# Nanobody substitutions against a bacterial DUF1330 domain-containing protein

Target sequence: MAKGYWIGRVDVIDLEKYQTYVAANAAPFKEYGARFLVRGGEFEIGEGDARSRNVVIEFPSYDKALACYRSAGYQAAKALRDGASVADIIVIGGYDGAQPGD

Starting nanobody, numbered sequentially along the chain: QVQLQESGGGLVQAGGSLRLSCAASGYLLAVLDIAWYRQAPGKEREFVAAITRAGLTRYADSVKGRFTISRDNAKNTVYLQMNSLKPEDTAVYYCAAHMLIGTEPISYWGQGTQVTVSS

Predicted structure:
Amino acid sequence: MAKGYWIGRVDVIDLEKYQTYVAANAAPFKEYGARFLVRGGEFEIGEGDARSRNVVIEFPSYDKALACYRSAGYQAAKALRDGASVADIIVIGGYDGAQPGD
Amino acid sequence: QVQLQESGGGLVQAGGSLRLSCAASGYLLAVLDIAWYRQAPGKEREFVAAITRAGLTRYADSVKGRFTISRDNAKNTVYLQMNSLKPEDTAVYYCAAHMLIGTEPISYWGQGTQVTVSS
Repeated sequence: MAKGYWIGRVDVIDLEKYQTYVAANAAPFKEYGARFLVRGGEFEIGEGDARSRNVVIEFPSYDKALACYRSAGYQAAKALRDGASVADIIVIGGYDGAQPGD
Repeated sequence: QVQLQESGGGLVQAGGSLRLSCAASGYLLAVLDIAWYRQAPGKEREFVAAITRAGLTRYADSVKGRFTISRDNAKNTVYLQMNSLKPEDTAVYYCAAHMLIGTEPISYWGQGTQVTVSS
């Protein structure tokens, strides 16, 4: 069964306020089985534009990933980052088909 | 890693203007969110202004309408235009880049530039 994902790209204008959101989002992420694969790691811009902080979060399924974003717990946490950041977040299905090395 | 260097400080009379610059090296400024802070003698360092990579800005209430932060990614530089300066603006001004890796905050600070506003 394919996993579900969030891909998030964020510019943080107020780090102290943003950290309150990070603390608060732990509970809904745990509830929905989230696992960070990328969490603000070092990067280089290979091509095009980028934001300063990039995350990839894996969930057991697309439905779990979407349910987490829509949950009351996550939406309450999200409100804590109002005015602290600008984010592009997508919820997207994983790919479990053929790979080039197969 | 990231090295930041402030410049443009100096002595100015009240009502005057200065423009501070924050130049980055070791990292393209285009990937950094930059903030300015200031510290007067015997006081805690306080937030002044911030600008994101995308150009969103935030200001401390004490400087709104007088200070303007901007960035020039081609020159790898962030500017703080300070107008209508007051003696209370006297401080060492620092630029900083703040990052959050995982849940751990990491900050890079410049050396500071002195701004002195005489009455």

All structures and binding outcomes described here are computed predictions, not measurements.

## Mutant 1: I101D, G102D

With I101D and G102D, the modelled interface deteriorates, and the starting design remains the current lead. Binder I101 only grazes the target, but the G102 backbone hydrogen-bonds to target R39 and R53. The mutant has no reliable pose. Although aspartates might seem suited to these arginines, this part of CDR3 may need glycine's small size or flexibility.

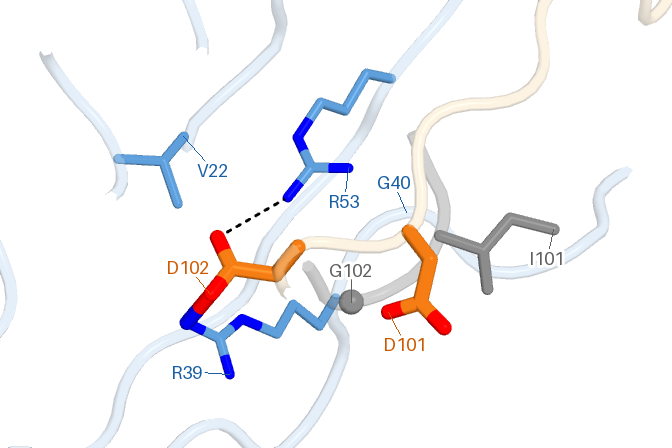
I101D and G102D near target R39, G40 and R53, with old side chains gray, new ones orange and target residues blue. Here and below, any dashes link polar atoms that lie close in one sampled model; the text follows the consensus of the predictions, so the two can differ.

## Mutant 2: L32Y, R58K, P105R

L32Y, R58K and P105R together are far inferior by the score. Of the replaced residues, only R58 is firmly engaged, lying against target I13 and forming a salt bridge with D14. Lysine keeps that charge, but the mutant cannot be placed confidently, leaving the cause unclear.

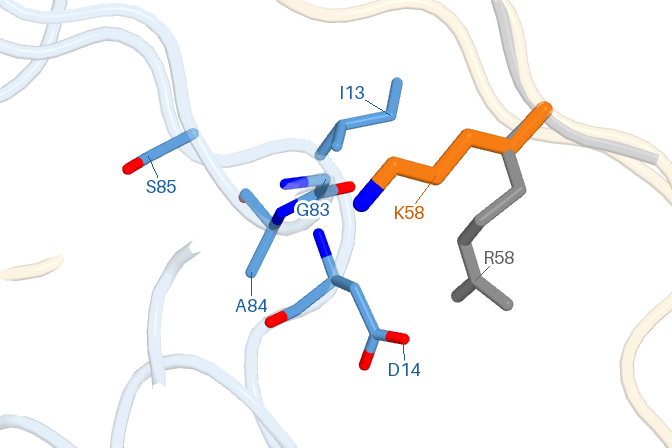
R58K overlaid on the earlier pose, near target I13 and D14.

## Mutant 3: Y27I, L32F

Y27I with L32F is computed to be about neutral and is not kept. Binder position 27 loses a faint contact with target E42, while neither leucine nor phenylalanine at 32 engages steadily. Binder T103 gains a backbone hydrogen bond to target Q19, without net benefit.

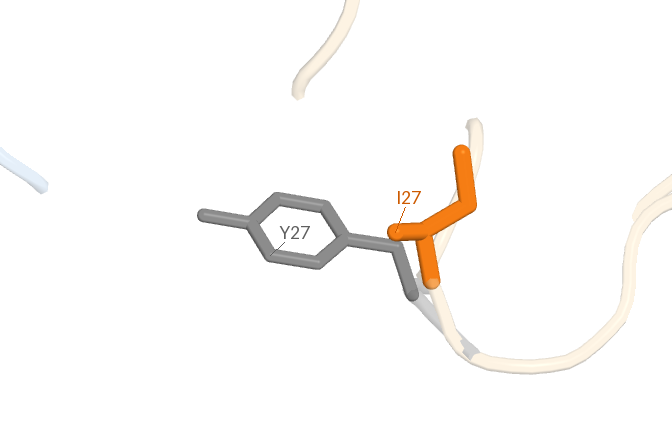
Y27I with the old binder overlaid on the new pose and no target residue close enough to draw.

## Mutant 4: I51V, T57L, L100F

The combination of I51V, T57L and L100F is computed to be unfavorable. Binder I51 and T57 merely brush target I13, whereas L100 nestles among target L15, Y18, Q19 and R53. A rigid ring may fit there poorly, though no dependable pose confirms this.

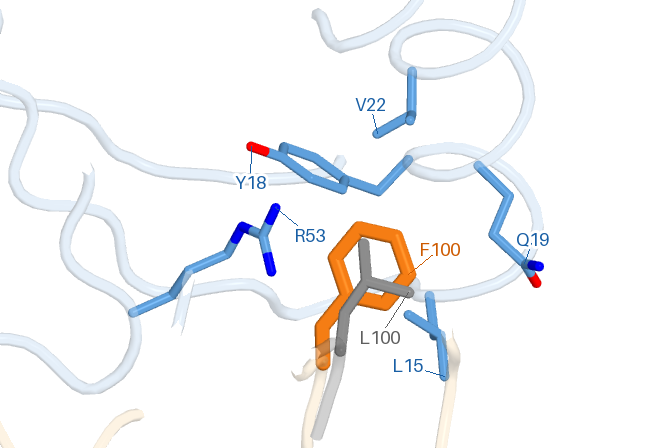
L100F among target L15, Y18, Q19 and R53.

## Mutant 5: L56W, R58N, P105S

The modelled interface deteriorates with L56W, R58N and P105S. In the current lead, L56 rests against target V86 and R58 pairs with target D14. The new contacts are uncertain, but asparagine cannot preserve the salt bridge, and tryptophan needs more room.

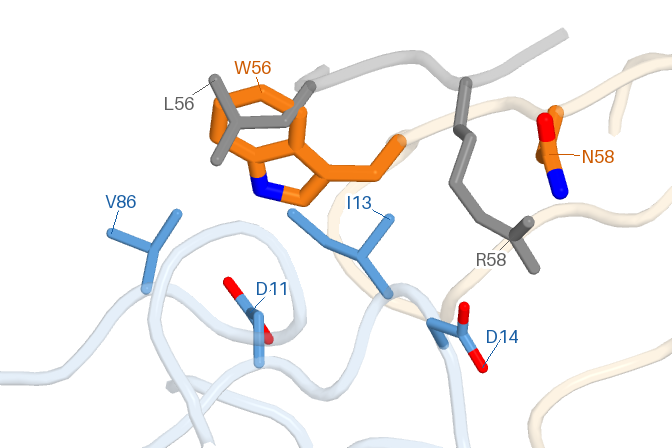
L56W and R58N near target I13, D14 and V86.

## Mutant 6: T52I, S107D

T52I with S107D is inferior by the score. Binder T52 sits against target D11 and I13, while S107 has no stable contact. Either extra bulk at 52 or the added charge could be responsible, and the mutant's placement is too uncertain to tell.

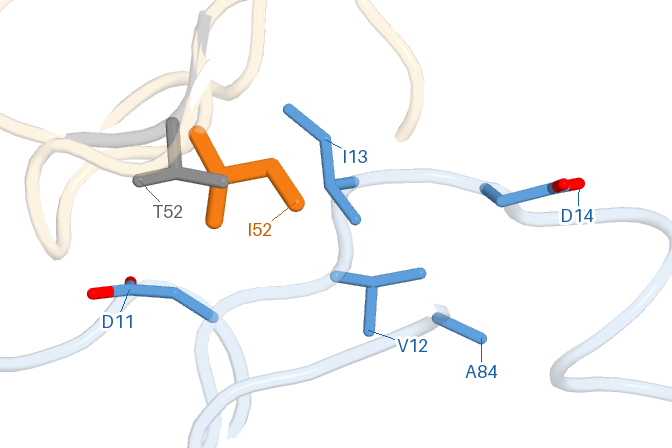
T52I overlaid on the earlier pose, near target D11 and I13.

## Mutant 7: R53E

R53E alone is computed to be strongly unfavorable. Binder R53, in CDR2, only skims target I45 and the stretch from D49 to S52, so its contacts do not explain so large a loss. Glutamate might be repelled by target D49 or D11, but no credible pose emerges.

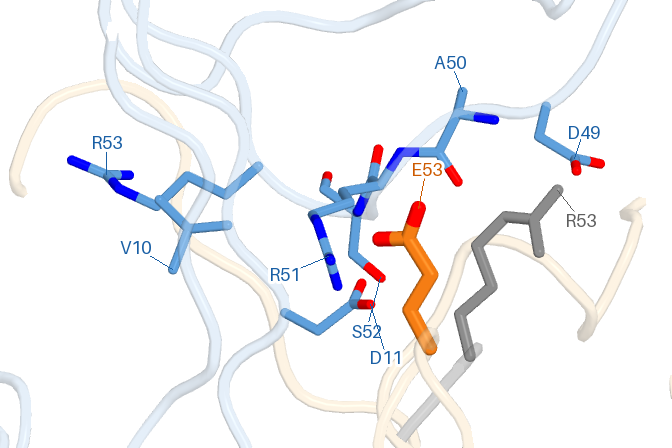
Binder R53E overlaid on the earlier pose, near target D11, D49, A50 and R51.

## Mutant 8: R53D, G102Q

With R53D and G102Q, the modelled interface deteriorates sharply. The binding geometry is again unresolved. The result fits an intolerance of acid at binder position 53, although replacing the glycine that bonds to target R39 may also contribute.

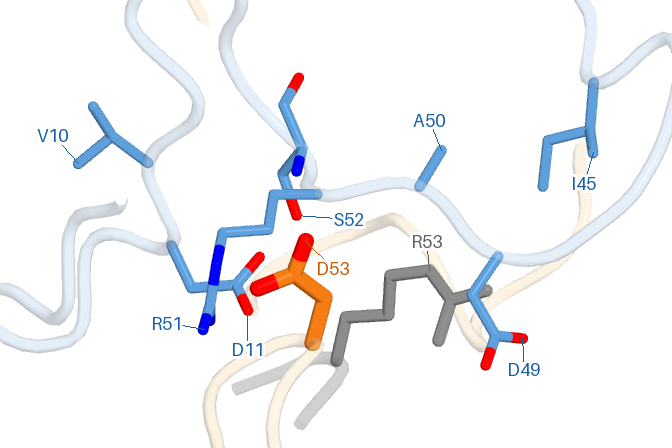
Binder R53D overlaid on the earlier pose, near target D11, I45, D49 and S52.

## Mutant 9: R58Q, G102D

R58Q with G102D is inferior by the score. Glutamine removes the charge facing target D14, and aspartate adds a side chain where the binder backbone meets target R39. Either could hurt, and the model offers no trustworthy arrangement.

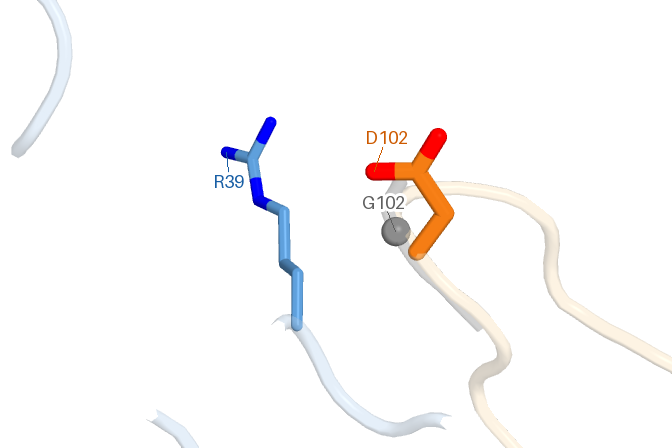
G102D beside target R39.

## Mutant 10: L32A, L100A

L32A and L100A are computed to be highly unfavorable together. Binder L32 has no lasting contact, so the likelier cause is losing the L100 side chain from the hydrophobic patch at target L15 and Y18. The mutant's own pose is doubtful.

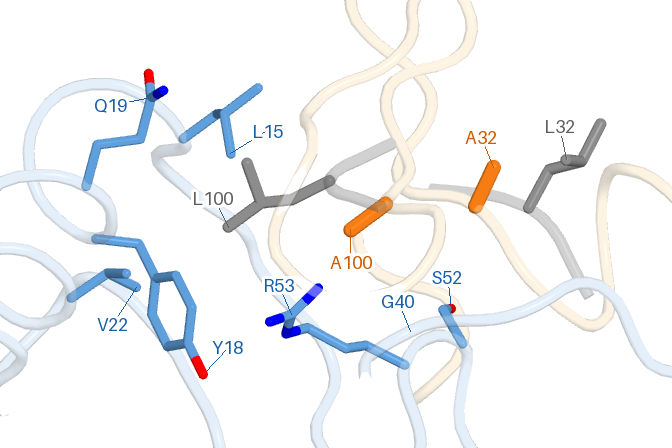
L32A and L100A overlaid on the earlier pose, with target L15, Y18, Q19 and R53.

## Mutant 11: D33K, A50Y, I51Y

Under D33K, A50Y and I51Y, the modelled interface deteriorates. Binder D33 hydrogen-bonds to target S52 but lies near the like-charged D11. Lysine should relieve that repulsion, yet the tyrosines may crowd target I13, where the small binder A50 fits. No convincing pose is available to separate these effects.

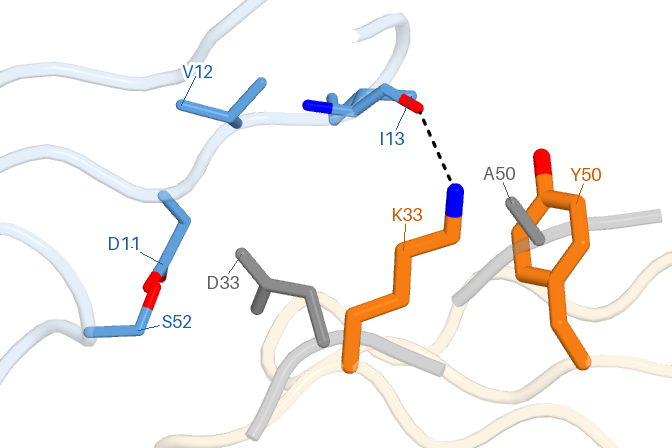
D33K and A50Y near target D11, I13 and S52.

## Mutant 12: L32N, M99K

L32N with M99K is superior by the score and replaces the starting design as the current lead. In CDR1, N32 packs against target V12, where leucine had no steady partner. In CDR3, K99 trades methionine's marginal contact with target L15 for a salt bridge to target E42.

Binder D33 also loses both its unfavorable proximity to target D11 and its bond to S52, and binder V31 leaves target F43. Better charge matching plausibly helps, but neither substitution is tested alone.

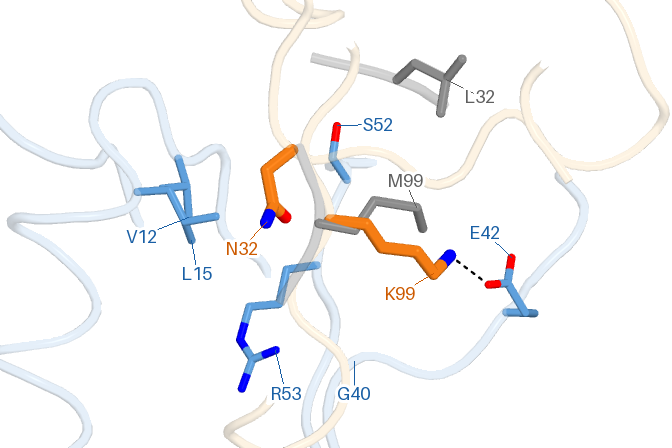
L32N and M99K near target V12, L15 and E42, with the old binder overlaid on the new pose.

## Mutant 13: T52V

T52V leaves the modelled interface essentially unchanged and is not adopted. Valine resembles threonine in shape and keeps the packing against target D11 and I13, suggesting that the hydroxyl is dispensable.

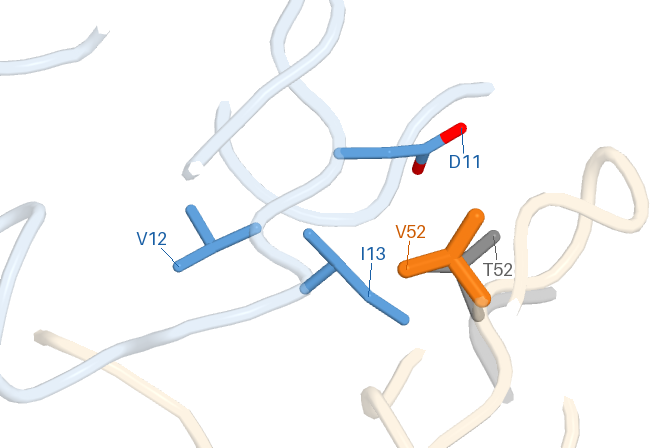
T52V beside target D11, V12 and I13.

## Mutant 14: T57V, I101T, P105A

With T57V, I101T and P105A, the modelled interface improves greatly, and all three join the current lead. Binder positions 57 and 101 remain peripheral, while 105 shifts its packing from target Q19 to L15. Binder L100 also leaves target Q19.

In CDR1, Y27 gains packing against target E42, and the binder's L29 backbone gains a hydrogen bond to target S52. These distant changes suggest that the loops settle differently, though no single substitution can take the credit.

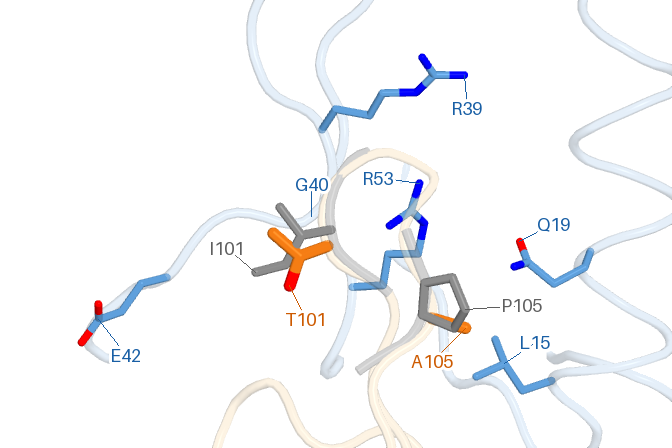
I101T and P105A near target L15, Q19, R39 and R53.

## Mutant 15: L29I, A105T

L29I with A105T is computed to be unfavorable. Binder I29 still lies against target F43 and I45 but lacks the backbone bond to S52. Binder T105 exchanges packing with target L15 for a hydrogen bond to Q19. Gains elsewhere, including binder A30 against target F43, apparently do not compensate.

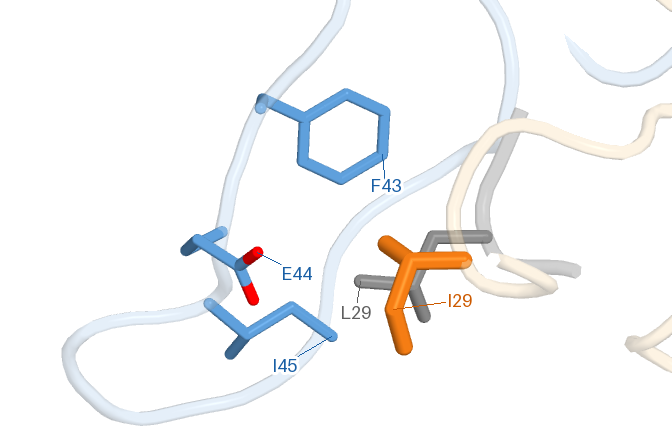
L29I beside target F43, E44 and I45.

## Mutant 16: N32L, I51L, L56R

N32L, I51L and L56R give a mutant far inferior by the score. Binder position 32 loses target V12, and 51 loses its slight touch on I13. Binder R56 forms a salt bridge with target D11, but gives up leucine's packing against target I13 and V86 and approaches the positive target R51. The pose shifts, and binder Y27 and L29 lose their hold on target F43, which may outweigh the new contacts.

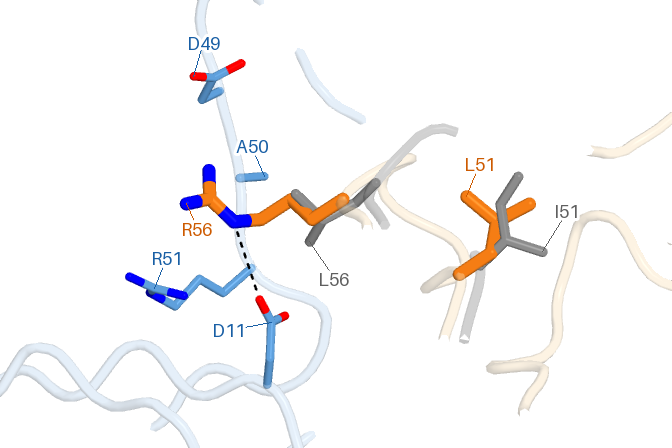
L56R and I51L near target D11 and R51, with the old binder overlaid on the new pose.

## Mutant 17: Y27K, N32Y, R58K

The modelled interface deteriorates severely with Y27K, N32Y and R58K. Binder K27 loses tyrosine's contacts with target E42 and F43, despite a charge complementary to E42, and binder Y32 does not engage target V12. Binder K58 keeps the salt bridge to target D14 but not the hydrogen bond to the I13 backbone. Binder L29 also loses its contacts, pointing to CDR1 disruption as a likely cause.

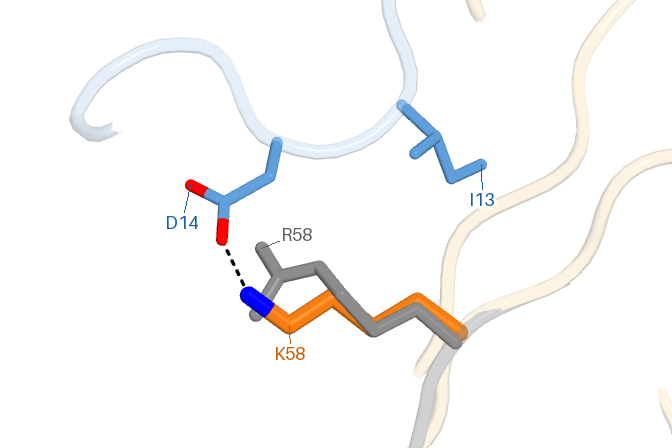
R58K beside target I13 and D14.

## Mutant 18: D33Y

D33Y is computed to be favorable and is kept. Aspartate packs only against target I13, whereas tyrosine spans target V12, I13, D14 and L15 and hydrogen-bonds to the L15 backbone. A broad, uncharged ring with a polar tip seems to suit this mixed hydrophobic and acidic surface, even though binder T103 and A105 lose packing with target V22 and L15, respectively.

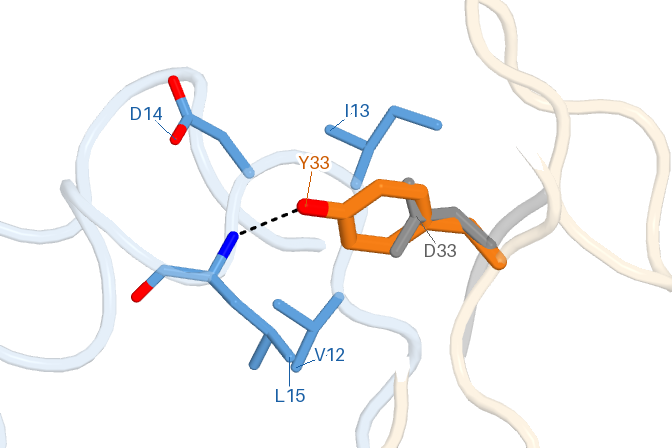
D33Y beside target V12, I13, D14 and L15.

## Final design: L32N, D33Y, T57V, M99K, I101T, P105A

Mutant 18 is the best overall, far superior to the start by the score, and its interface is predicted with confidence.

Final sequence: QVQLQESGGGLVQAGGSLRLSCAASGYLLAVNYIAWYRQAPGKEREFVAAITRAGLVRYADSVKGRFTISRDNAKNTVYLQMNSLKPEDTAVYYCAAHKLTGTEAISYWGQGTQVTVSS

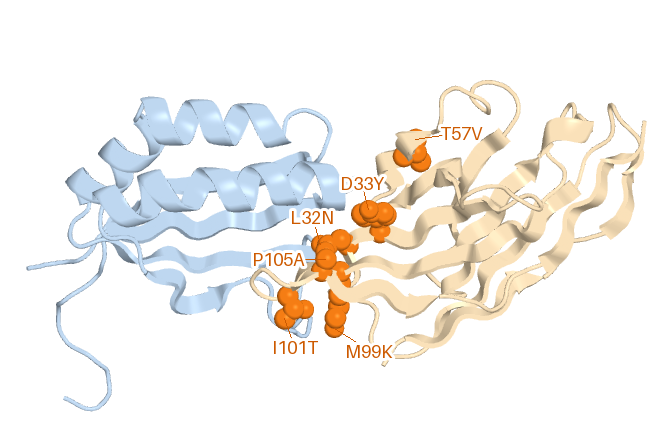
The final complex, with the target pale blue, the binder pale orange and side chains that differ from the start as orange spheres.

## What this target wants from a binder

The predictions favor broad coverage of target V12 to L15. The binder supplies it through N32, tyrosine at 33, compact residues at 50 and 52, leucine at 56, and arginine at 58 paired with target D14. Of the gains, only that of D33Y is isolated.

Along target E42 to I45, the favored binder offers an aromatic Y27, a hydrophobic L29 and a positive K99. In CDR3, leucine at 100 fits against target L15 and Y18, while glycine at 102 makes backbone bonds to target R39 and R53. Binder V57, T101 and A105 are favored as a group, perhaps indirectly.

The clearest thing to avoid is an acid at binder position 53, whose arginine bonds to the backbone of target A50 in the final model. Replacing binder R58, L100 or G102, or enlarging L56, also accompanies poorer predictions, although always alongside other substitutions. A new salt bridge or hydrogen bond is not expected to help reliably when existing CDR1 contacts are lost with it.